# Side-chain swaps in a nanobody against L-rhamnose mutarotase

The site on bacterial L-rhamnose mutarotase posed a problem of mixed chemistry. Aromatic and aliphatic side chains from helices and strands lay beside charged residues and a loop with exposed backbone. A binder had to cover the greasy surface while finding partners for any polar groups it cut off from water.

Target sequence: MSLEVVAFKMQLNPGQSAEYKRRHDDIWPELSQALRDAGVIDYSIHLDDETNTLFAVMKRKTNHGLDELSNTDLMQRWWAHMADIMQTNPDNVPISTPLTNLFEL

Starting nanobody (VHH): QVQLQESGGGLVQPGGSLRLSCAASGFTLSIYTMSWVRQAPGEGREWVSGIRPPFGSTDYADSVKGRFTIARDNVKNTLYLLMDSLKSDDTAVYYCAKILTSYGYRDLSRIDSWGQGTQVTVSS

Folding the sequences together gives this model.
Amino acid sequence: MSLEVVAFKMQLNPGQSAEYKRRHDDIWPELSQALRDAGVIDYSIHLDDETNTLFAVMKRKTNHGLDELSNTDLMQRWWAHMADIMQTNPDNVPISTPLTNLFEL
Amino acid sequence: QVQLQESGGGLVQPGGSLRLSCAASGFTLSIYTMSWVRQAPGEGREWVSGIRPPFGSTDYADSVKGRFTIARDNVKNTLYLLMDSLKSDDTAVYYCAKILTSYGYRDLSRIDSWGQGTQVTVSS
Repeated sequence: MSLEVVAFKMQLNPGQSAEYKRRHDDIWPELSQALRDAGVIDYSIHLDDETNTLFAVMKRKTNHGLDELSNTDLMQRWWAHMADIMQTNPDNVPISTPLTNLFEL
Repeated sequence: QVQLQESGGGLVQPGGSLRLSCAASGFTLSIYTMSWVRQAPGEGREWVSGIRPPFGSTDYADSVKGRFTIARDNVKNTLYLLMDSLKSDDTAVYYCAKILTSYGYRDLSRIDSWGQGTQVTVSS
């Protein structure tokens, strides 16, 4: 099974770091399970407090099921739940920009 | 080098179906916003459909919604456009496009890379 590491950045609204952390600490168990079932192996999100930039790193199977997950009511409800504290597209999907992978030990 | 190579176009009757393919090389397709864009003869380019990372959220122009499906095969690094219920208005050259960010993904000026295009002709 082939694995890949992807990284991307998103934008948190000013002053929302504690709330962002709180909501992810309380991540819905169903969503957590759906991410693992879709082939996500590791997933971490980090904040640059100076710019409010969120940096995400995800390890996943190359044949992951995230495309299918994104169209589910579950994922869409999570995005709607998070949309008030971060920058999103009009459909609540977070605005994201991929980062170039330059090194892995 | 980033390369996008479309295929699967052809002549089809109204009501017919086609599947377009776009083979990507030089980058991992699944981490970028990808779009299909079309250009009918003598007209400007029109955004058709897009799929956004990291979760593969899809979107469609109103003119094709319910008839076209964007999909990707992450193992083959290939983007698809499944076109059903084709109409003469769908006649165009179809391009695969790579966009760096999901903000403004319908905005053709933000496209980073284009393929060479594949011709779709819908005629009776």

All structures and outcomes here were predicted by a model, and none was tested experimentally. Residues are numbered sequentially along each chain, without an antibody numbering scheme. Each mutant was built from and compared with the current lead, initially the starting nanobody.

## Phe55Gln

Swapping the binder's CDR2 Phe55 for glutamine made predicted binding far weaker. The ring had nestled among target Leu35, Tyr43, Met58, Leu66 and Trp79, while its backbone hydrogen-bonded to target Asp67 and Ser70. The mutant could not be placed reliably, probably because an amide suited this hydrophobic pocket poorly.

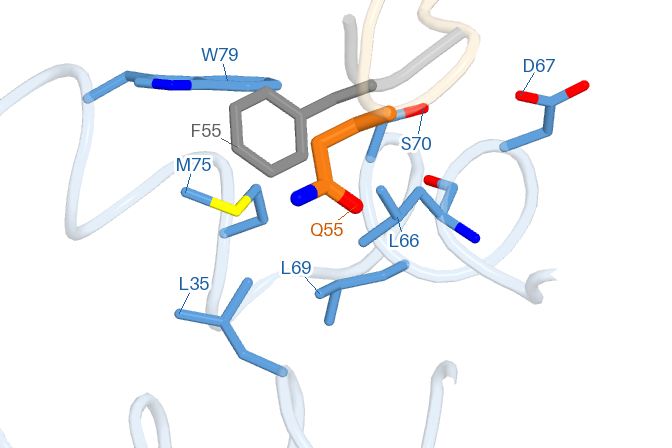
Phe55Gln overlaid on the earlier pose, with the old side chain gray, the new one orange and target residues, including Leu35, Leu66 and Trp79, blue. The close-ups each come from a single predicted structure, whose polar contacts are dashed; some don't hold up in repeat predictions, and the text doesn't count them.

## Phe55Asn

With asparagine at binder position 55, predicted binding was also far weaker. No dependable pose emerged. This shorter amide presumably left much of the ring's space empty and gained little in return for shedding its water.

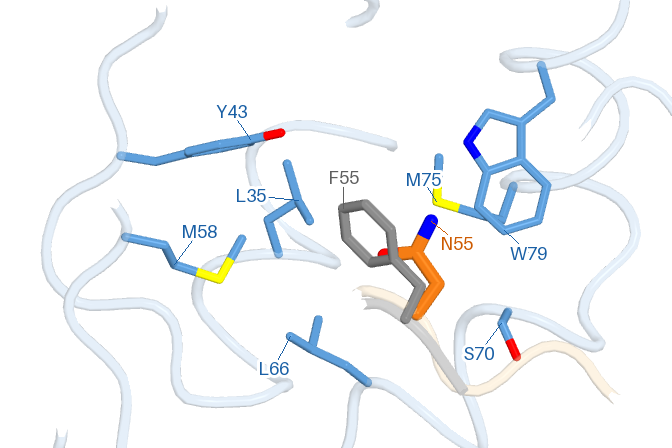
Phe55Asn superimposed on the earlier pose, among target Tyr43, Met58 and Trp79.

## Ile31Glu + Phe55Ala

Pairing Ile31Glu in CDR1 with Phe55Ala gave much weaker predicted binding. Binder Ile31 had rested against target Val6 and Pro98, so the mutant brought charge to one nonpolar patch and removed the ring from another. Its placement was uncertain, and the cost of each swap could not be separated.

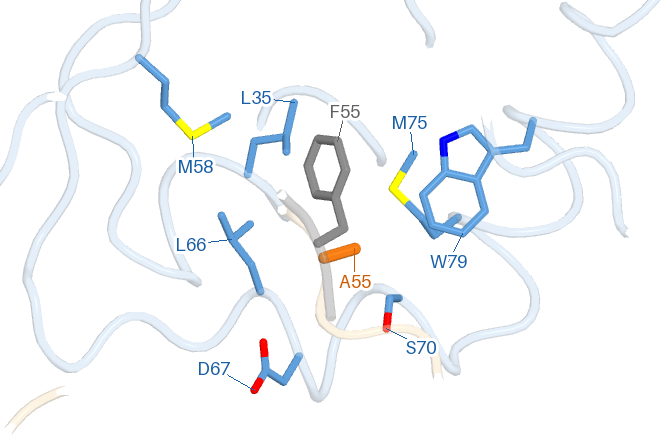
Phe55Ala set onto the earlier pose, near target Leu35, Met58 and Trp79.

## Tyr32Leu + Phe55Tyr

Predicted binding was far weaker when Tyr32Leu in CDR1 accompanied Phe55Tyr. The first swap removed a ring that had lain against target Pro98, and the second added a hydroxyl to the ring that had filled the pocket. With no trustworthy pose and both changes made together, neither could be blamed alone.

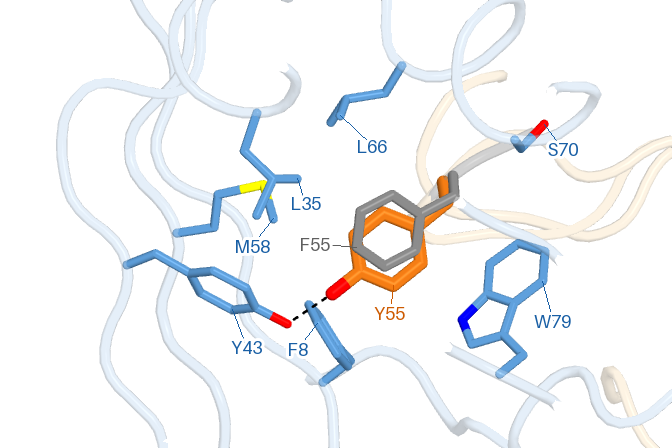
Phe55Tyr with target Leu35, Tyr43, Met58 and Trp79.

## Ser57Pro + Leu100Val

Ser57Pro in CDR2 and Leu100Val in CDR3 together strengthened predicted binding, and this mutant became the current lead. Binder Ser57 had touched only Val93 on the target, whereas proline also reached Ser70 and Trp79. Binder Phe55 gained contact with target Met75. Valine, like the leucine before it, only grazed target Thr97 and Pro98. Fuller packing around CDR2 was a plausible cause, though neither swap was tested alone.

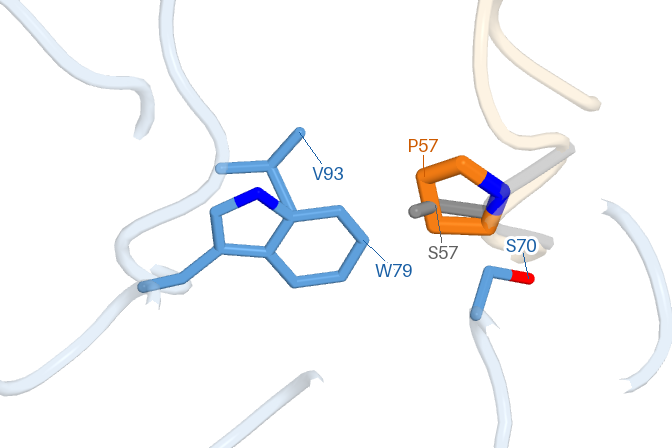
Ser57Pro beside target Ser70, Trp79 and Val93.

## Tyr32Thr + Gly56Pro

The mutant carrying Tyr32Thr and Gly56Pro was predicted to bind far more weakly. It had no reliable pose. The backbone of binder Gly56, in CDR2, had hydrogen-bonded to target Ser70, and proline may have distorted that turn. Losing the binder's Tyr32 ring from target Pro98 could equally have mattered.

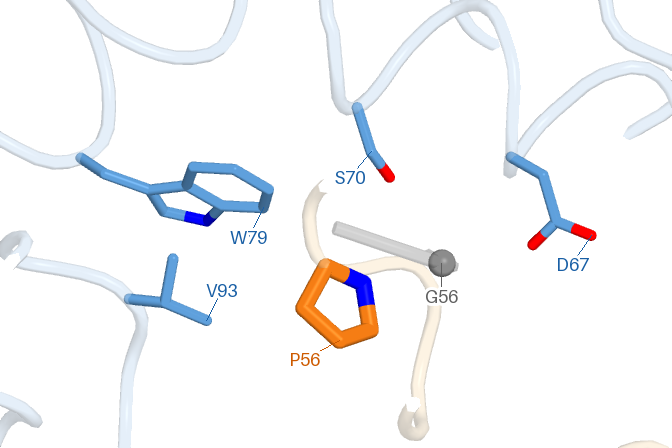
Gly56Pro with target Asp67, Ser70, Trp79 and Val93.

## Tyr103Pro

Proline in place of CDR3 Tyr103 weakened predicted binding. Contact with target Ile95 survived, but binder Thr101 lost its hydrogen bonds to target Thr97 and the Ser96 backbone. Proline's constrained backbone may have shifted the neighboring part of the loop.

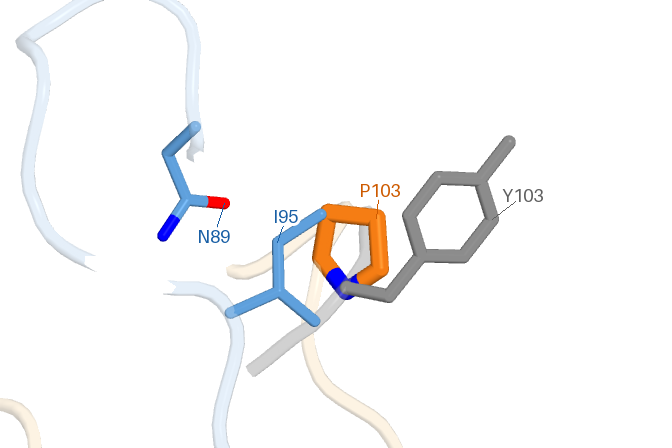
Tyr103Pro near target Asn89 and Ile95.

## Ser102Arg

Predicted binding became far weaker with Ser102Arg in CDR3. The serine had hydrogen-bonded to the backbone of target Ser96 through both its hydroxyl and its main chain, which also bonded to target Asn89. The mutant could not be positioned with confidence. Arginine was probably too long for such a close approach between backbones.

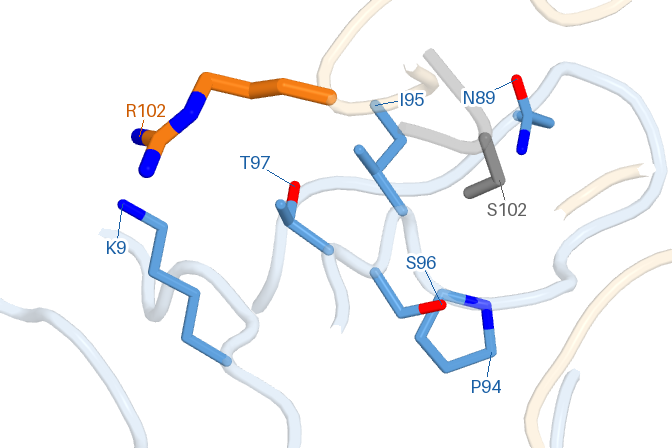
Ser102Arg overlaid on the earlier pose, with target Lys9, Asn89 and Ser96.

## Pro57Met + Tyr103Glu

Combining Pro57Met with Tyr103Glu produced stronger predicted binding, and both swaps were carried forward. Methionine kept proline's contacts, extended to target Asn71 and Gln76, and made a backbone hydrogen bond to target Ser70. The backbone of binder Gly56 gained a bond to target Asn71, while Glu103 lay against target Ile95 as tyrosine had. The long, flexible methionine seemed to fit this helical surface, although the gain belonged to the pair.

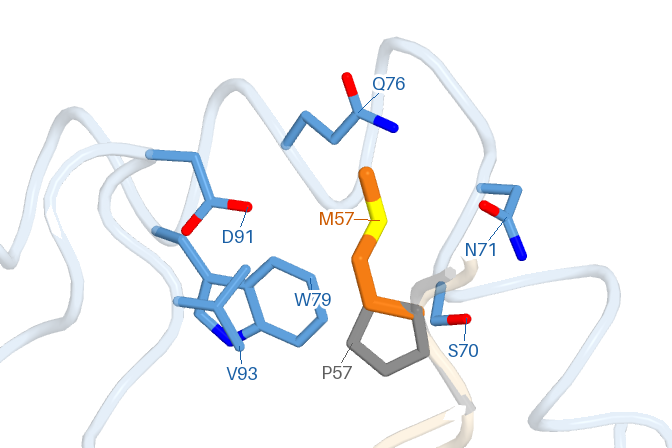
Pro57Met among target Ser70, Asn71, Gln76, Trp79 and Val93.

## Ser102Thr

The Ser102Thr swap left predicted binding weaker than that of the current lead. Threonine preserved the bonds to target Ser96 but lost the one to Asn89, and binder Gly56 and Met57 both let go of target Asn71. Even an added methyl group appeared to disturb how the binder sat.

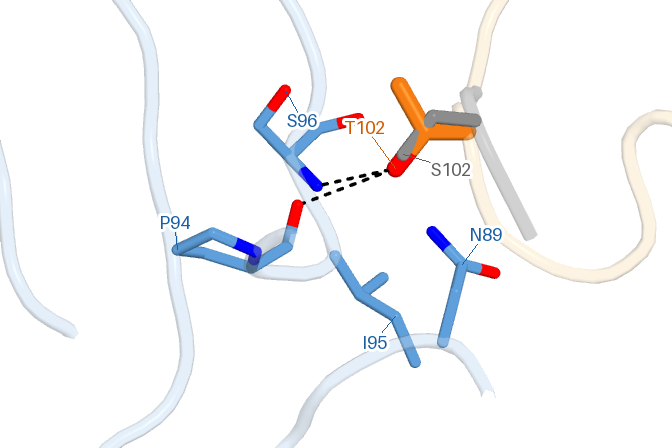
Ser102Thr beside target Asn89, Pro94, Ile95 and Ser96.

## Pro54Ile + Thr101Asp

Pro54Ile in CDR2 plus Thr101Asp in CDR3 made predicted binding much weaker. Proline had touched target Phe8 and Trp79. Isoleucine kept Phe8, traded Trp79 for Val6 and bonded through its backbone to target Arg60. Aspartate lost threonine's hydrogen bond to target Thr97 and found no lasting partner.

Binder Phe55 also slipped from target Leu35 and Tyr43, and binder Arg52 from target Val93. A loosened CDR2 turn, a poorly accommodated charge or both could have been responsible.

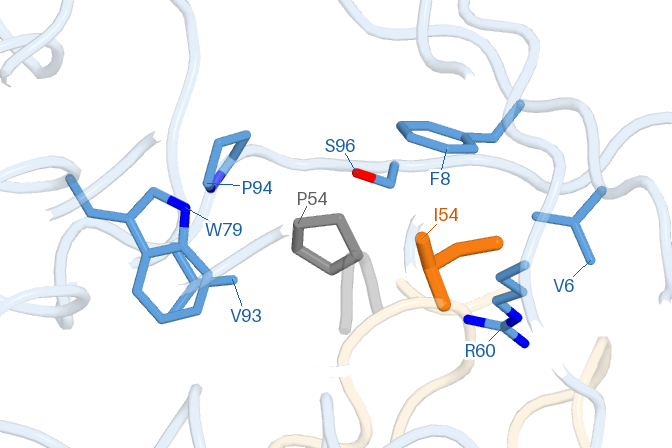
Pro54Ile with target Val6, Phe8, Arg60 and Trp79.

## Ser30Thr

Predicted binding was essentially unchanged by Ser30Thr in CDR1, and the swap was not kept. Both residues hydrogen-bonded to target Arg60, suggesting room for the extra methyl group but no benefit from it.

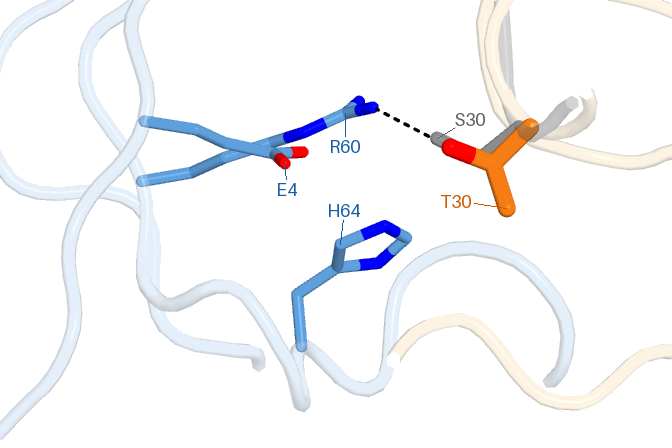
Ser30Thr near target Glu4, Arg60 and His64.

## Phe55Tyr + Val100Tyr

With Phe55Tyr and Val100Tyr together, predicted binding stayed about level, so the current lead stood. Binder Tyr55 hydrogen-bonded to target Tyr43 and, through its backbone, to Asp67 and Ser70. It still pressed against target Met58, Leu66 and Trp79, but no longer Leu35 or Met75.

Binder Tyr100 and Thr101 settled against target Thr97, while binder Gly56 and Met57 lost target Asn71, and Met57 also lost Gln76. Gains and losses may have cancelled. The pocket could evidently hold tyrosine in this background, which cast some suspicion on Tyr32Leu in the earlier pairing.

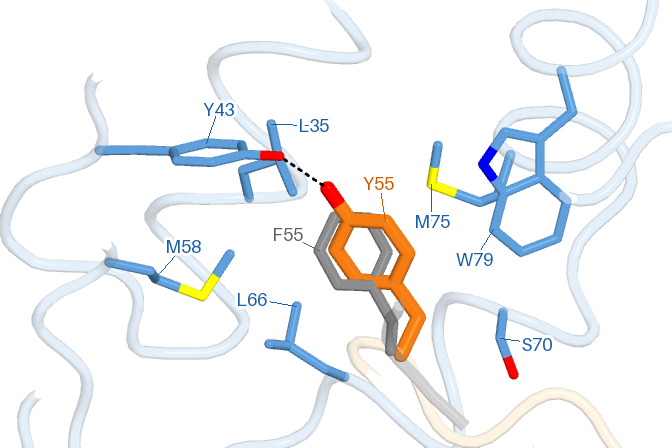
Phe55Tyr among target Tyr43, Met58, Leu66 and Trp79.

## Gly104Gln

Replacing CDR3 Gly104 with glutamine made no appreciable difference to predicted binding, and glycine stayed. Either residue merely brushed target Asn89, consistent with a position at the fringe of the interface.

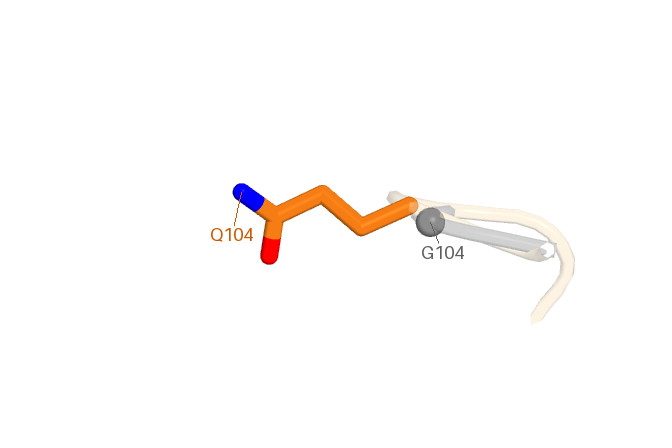
Gly104Gln, with no target residue near enough to be drawn.

## Gly56Tyr

Tyrosine at binder position 56 gave stronger predicted binding and entered the current lead. Glycine had offered backbone hydrogen bonds to target Ser70 and Asn71. Tyrosine instead bonded to target Arg60 and leaned on His64 and Asp67, while binder Thr101 gained packing against target Thr97.

There were apparent costs. Binder Ile31 left target Val6, binder Met57 lost its bond to target Ser70 and its contact with Asn71, and binder Asp59 approached the similarly charged target Asp91. The ring's added surface and its hydroxyl presumably outweighed them.

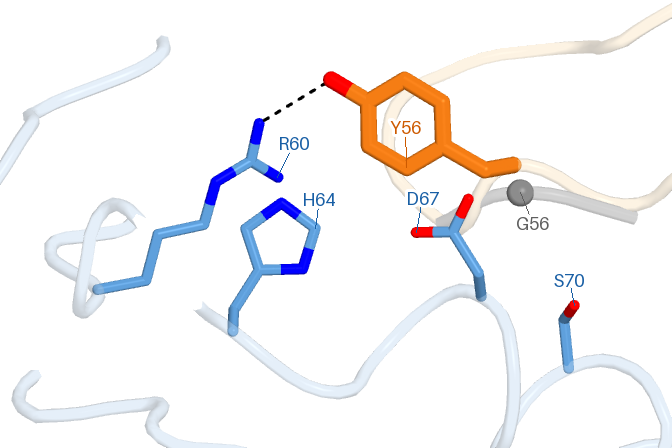
Gly56Tyr with target Arg60, His64, Asp67 and Ser70.

## Ile99Thr

Predicted binding grew stronger with Ile99Thr in CDR3, and the swap was kept. Neither residue made persistent contact with the target. Elsewhere, binder Arg52 gained a hydrogen bond to target Asn89, binder Val100 met target Pro98, and binder Pro53 lost its backbone bond to target Ser96. An indirect effect on loop shape was possible, but the contacts did not settle the cause.

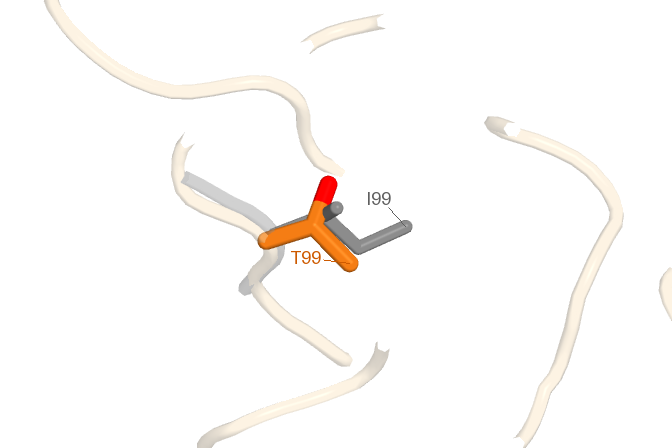
Ile99Thr, with no target residue within drawing distance.

## Gly56Tyr + Ser57Met + Ile99Thr + Leu100Val + Tyr103Glu

The best design overall carried these five swaps. Its predicted binding was far stronger than that of the starting nanobody, and its interface was modelled with confidence.

Final sequence: QVQLQESGGGLVQPGGSLRLSCAASGFTLSIYTMSWVRQAPGEGREWVSGIRPPFYMTDYADSVKGRFTIARDNVKNTLYLLMDSLKSDDTAVYYCAKTVTSEGYRDLSRIDSWGQGTQVTVSS

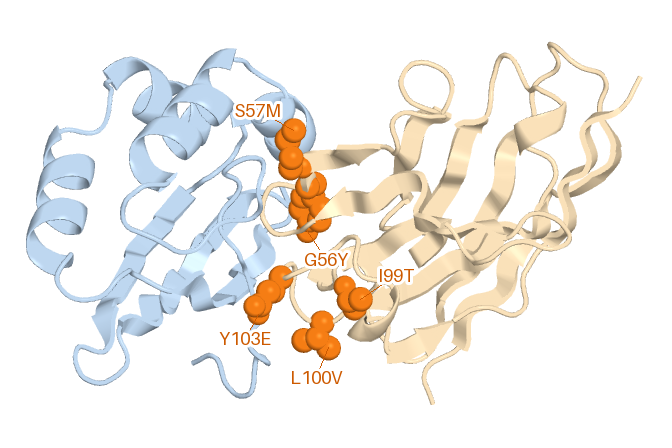
The whole final complex, with the target pale blue, the binder pale orange and side chains that differ from the start as orange spheres.

## What this target wants from a binder

The predictions favored an aromatic ring at binder position 55, seated among target Tyr43, Met58, Leu66 and Trp79. Phenylalanine served, and tyrosine was tolerated in one pairing. Beside it, they favored tyrosine at 56, reaching target Arg60 and His64, and a nonpolar side chain at 57 over target Trp79 and Val93, though swaps at 57 were only tested in pairs.

In CDR3, the models favored small hydroxyl residues, Thr101 and Ser102, bonding along target Ser96 and Thr97, with threonine at 99 helping indirectly. Binder Ile31 and Tyr32 covered target Pro98, and binder Pro54 met target Phe8. Binder Arg52 and Arg72 formed salt bridges with target Asp91 and Asp67, respectively.

Paired swaps that removed the binder's Ile31, Tyr32, Pro54 or Thr101 fared badly, though individual blame remained uncertain. The clearest things to avoid, by these predictions, were polar amides at binder position 55, side chains bulkier than serine at 102 and proline at 103.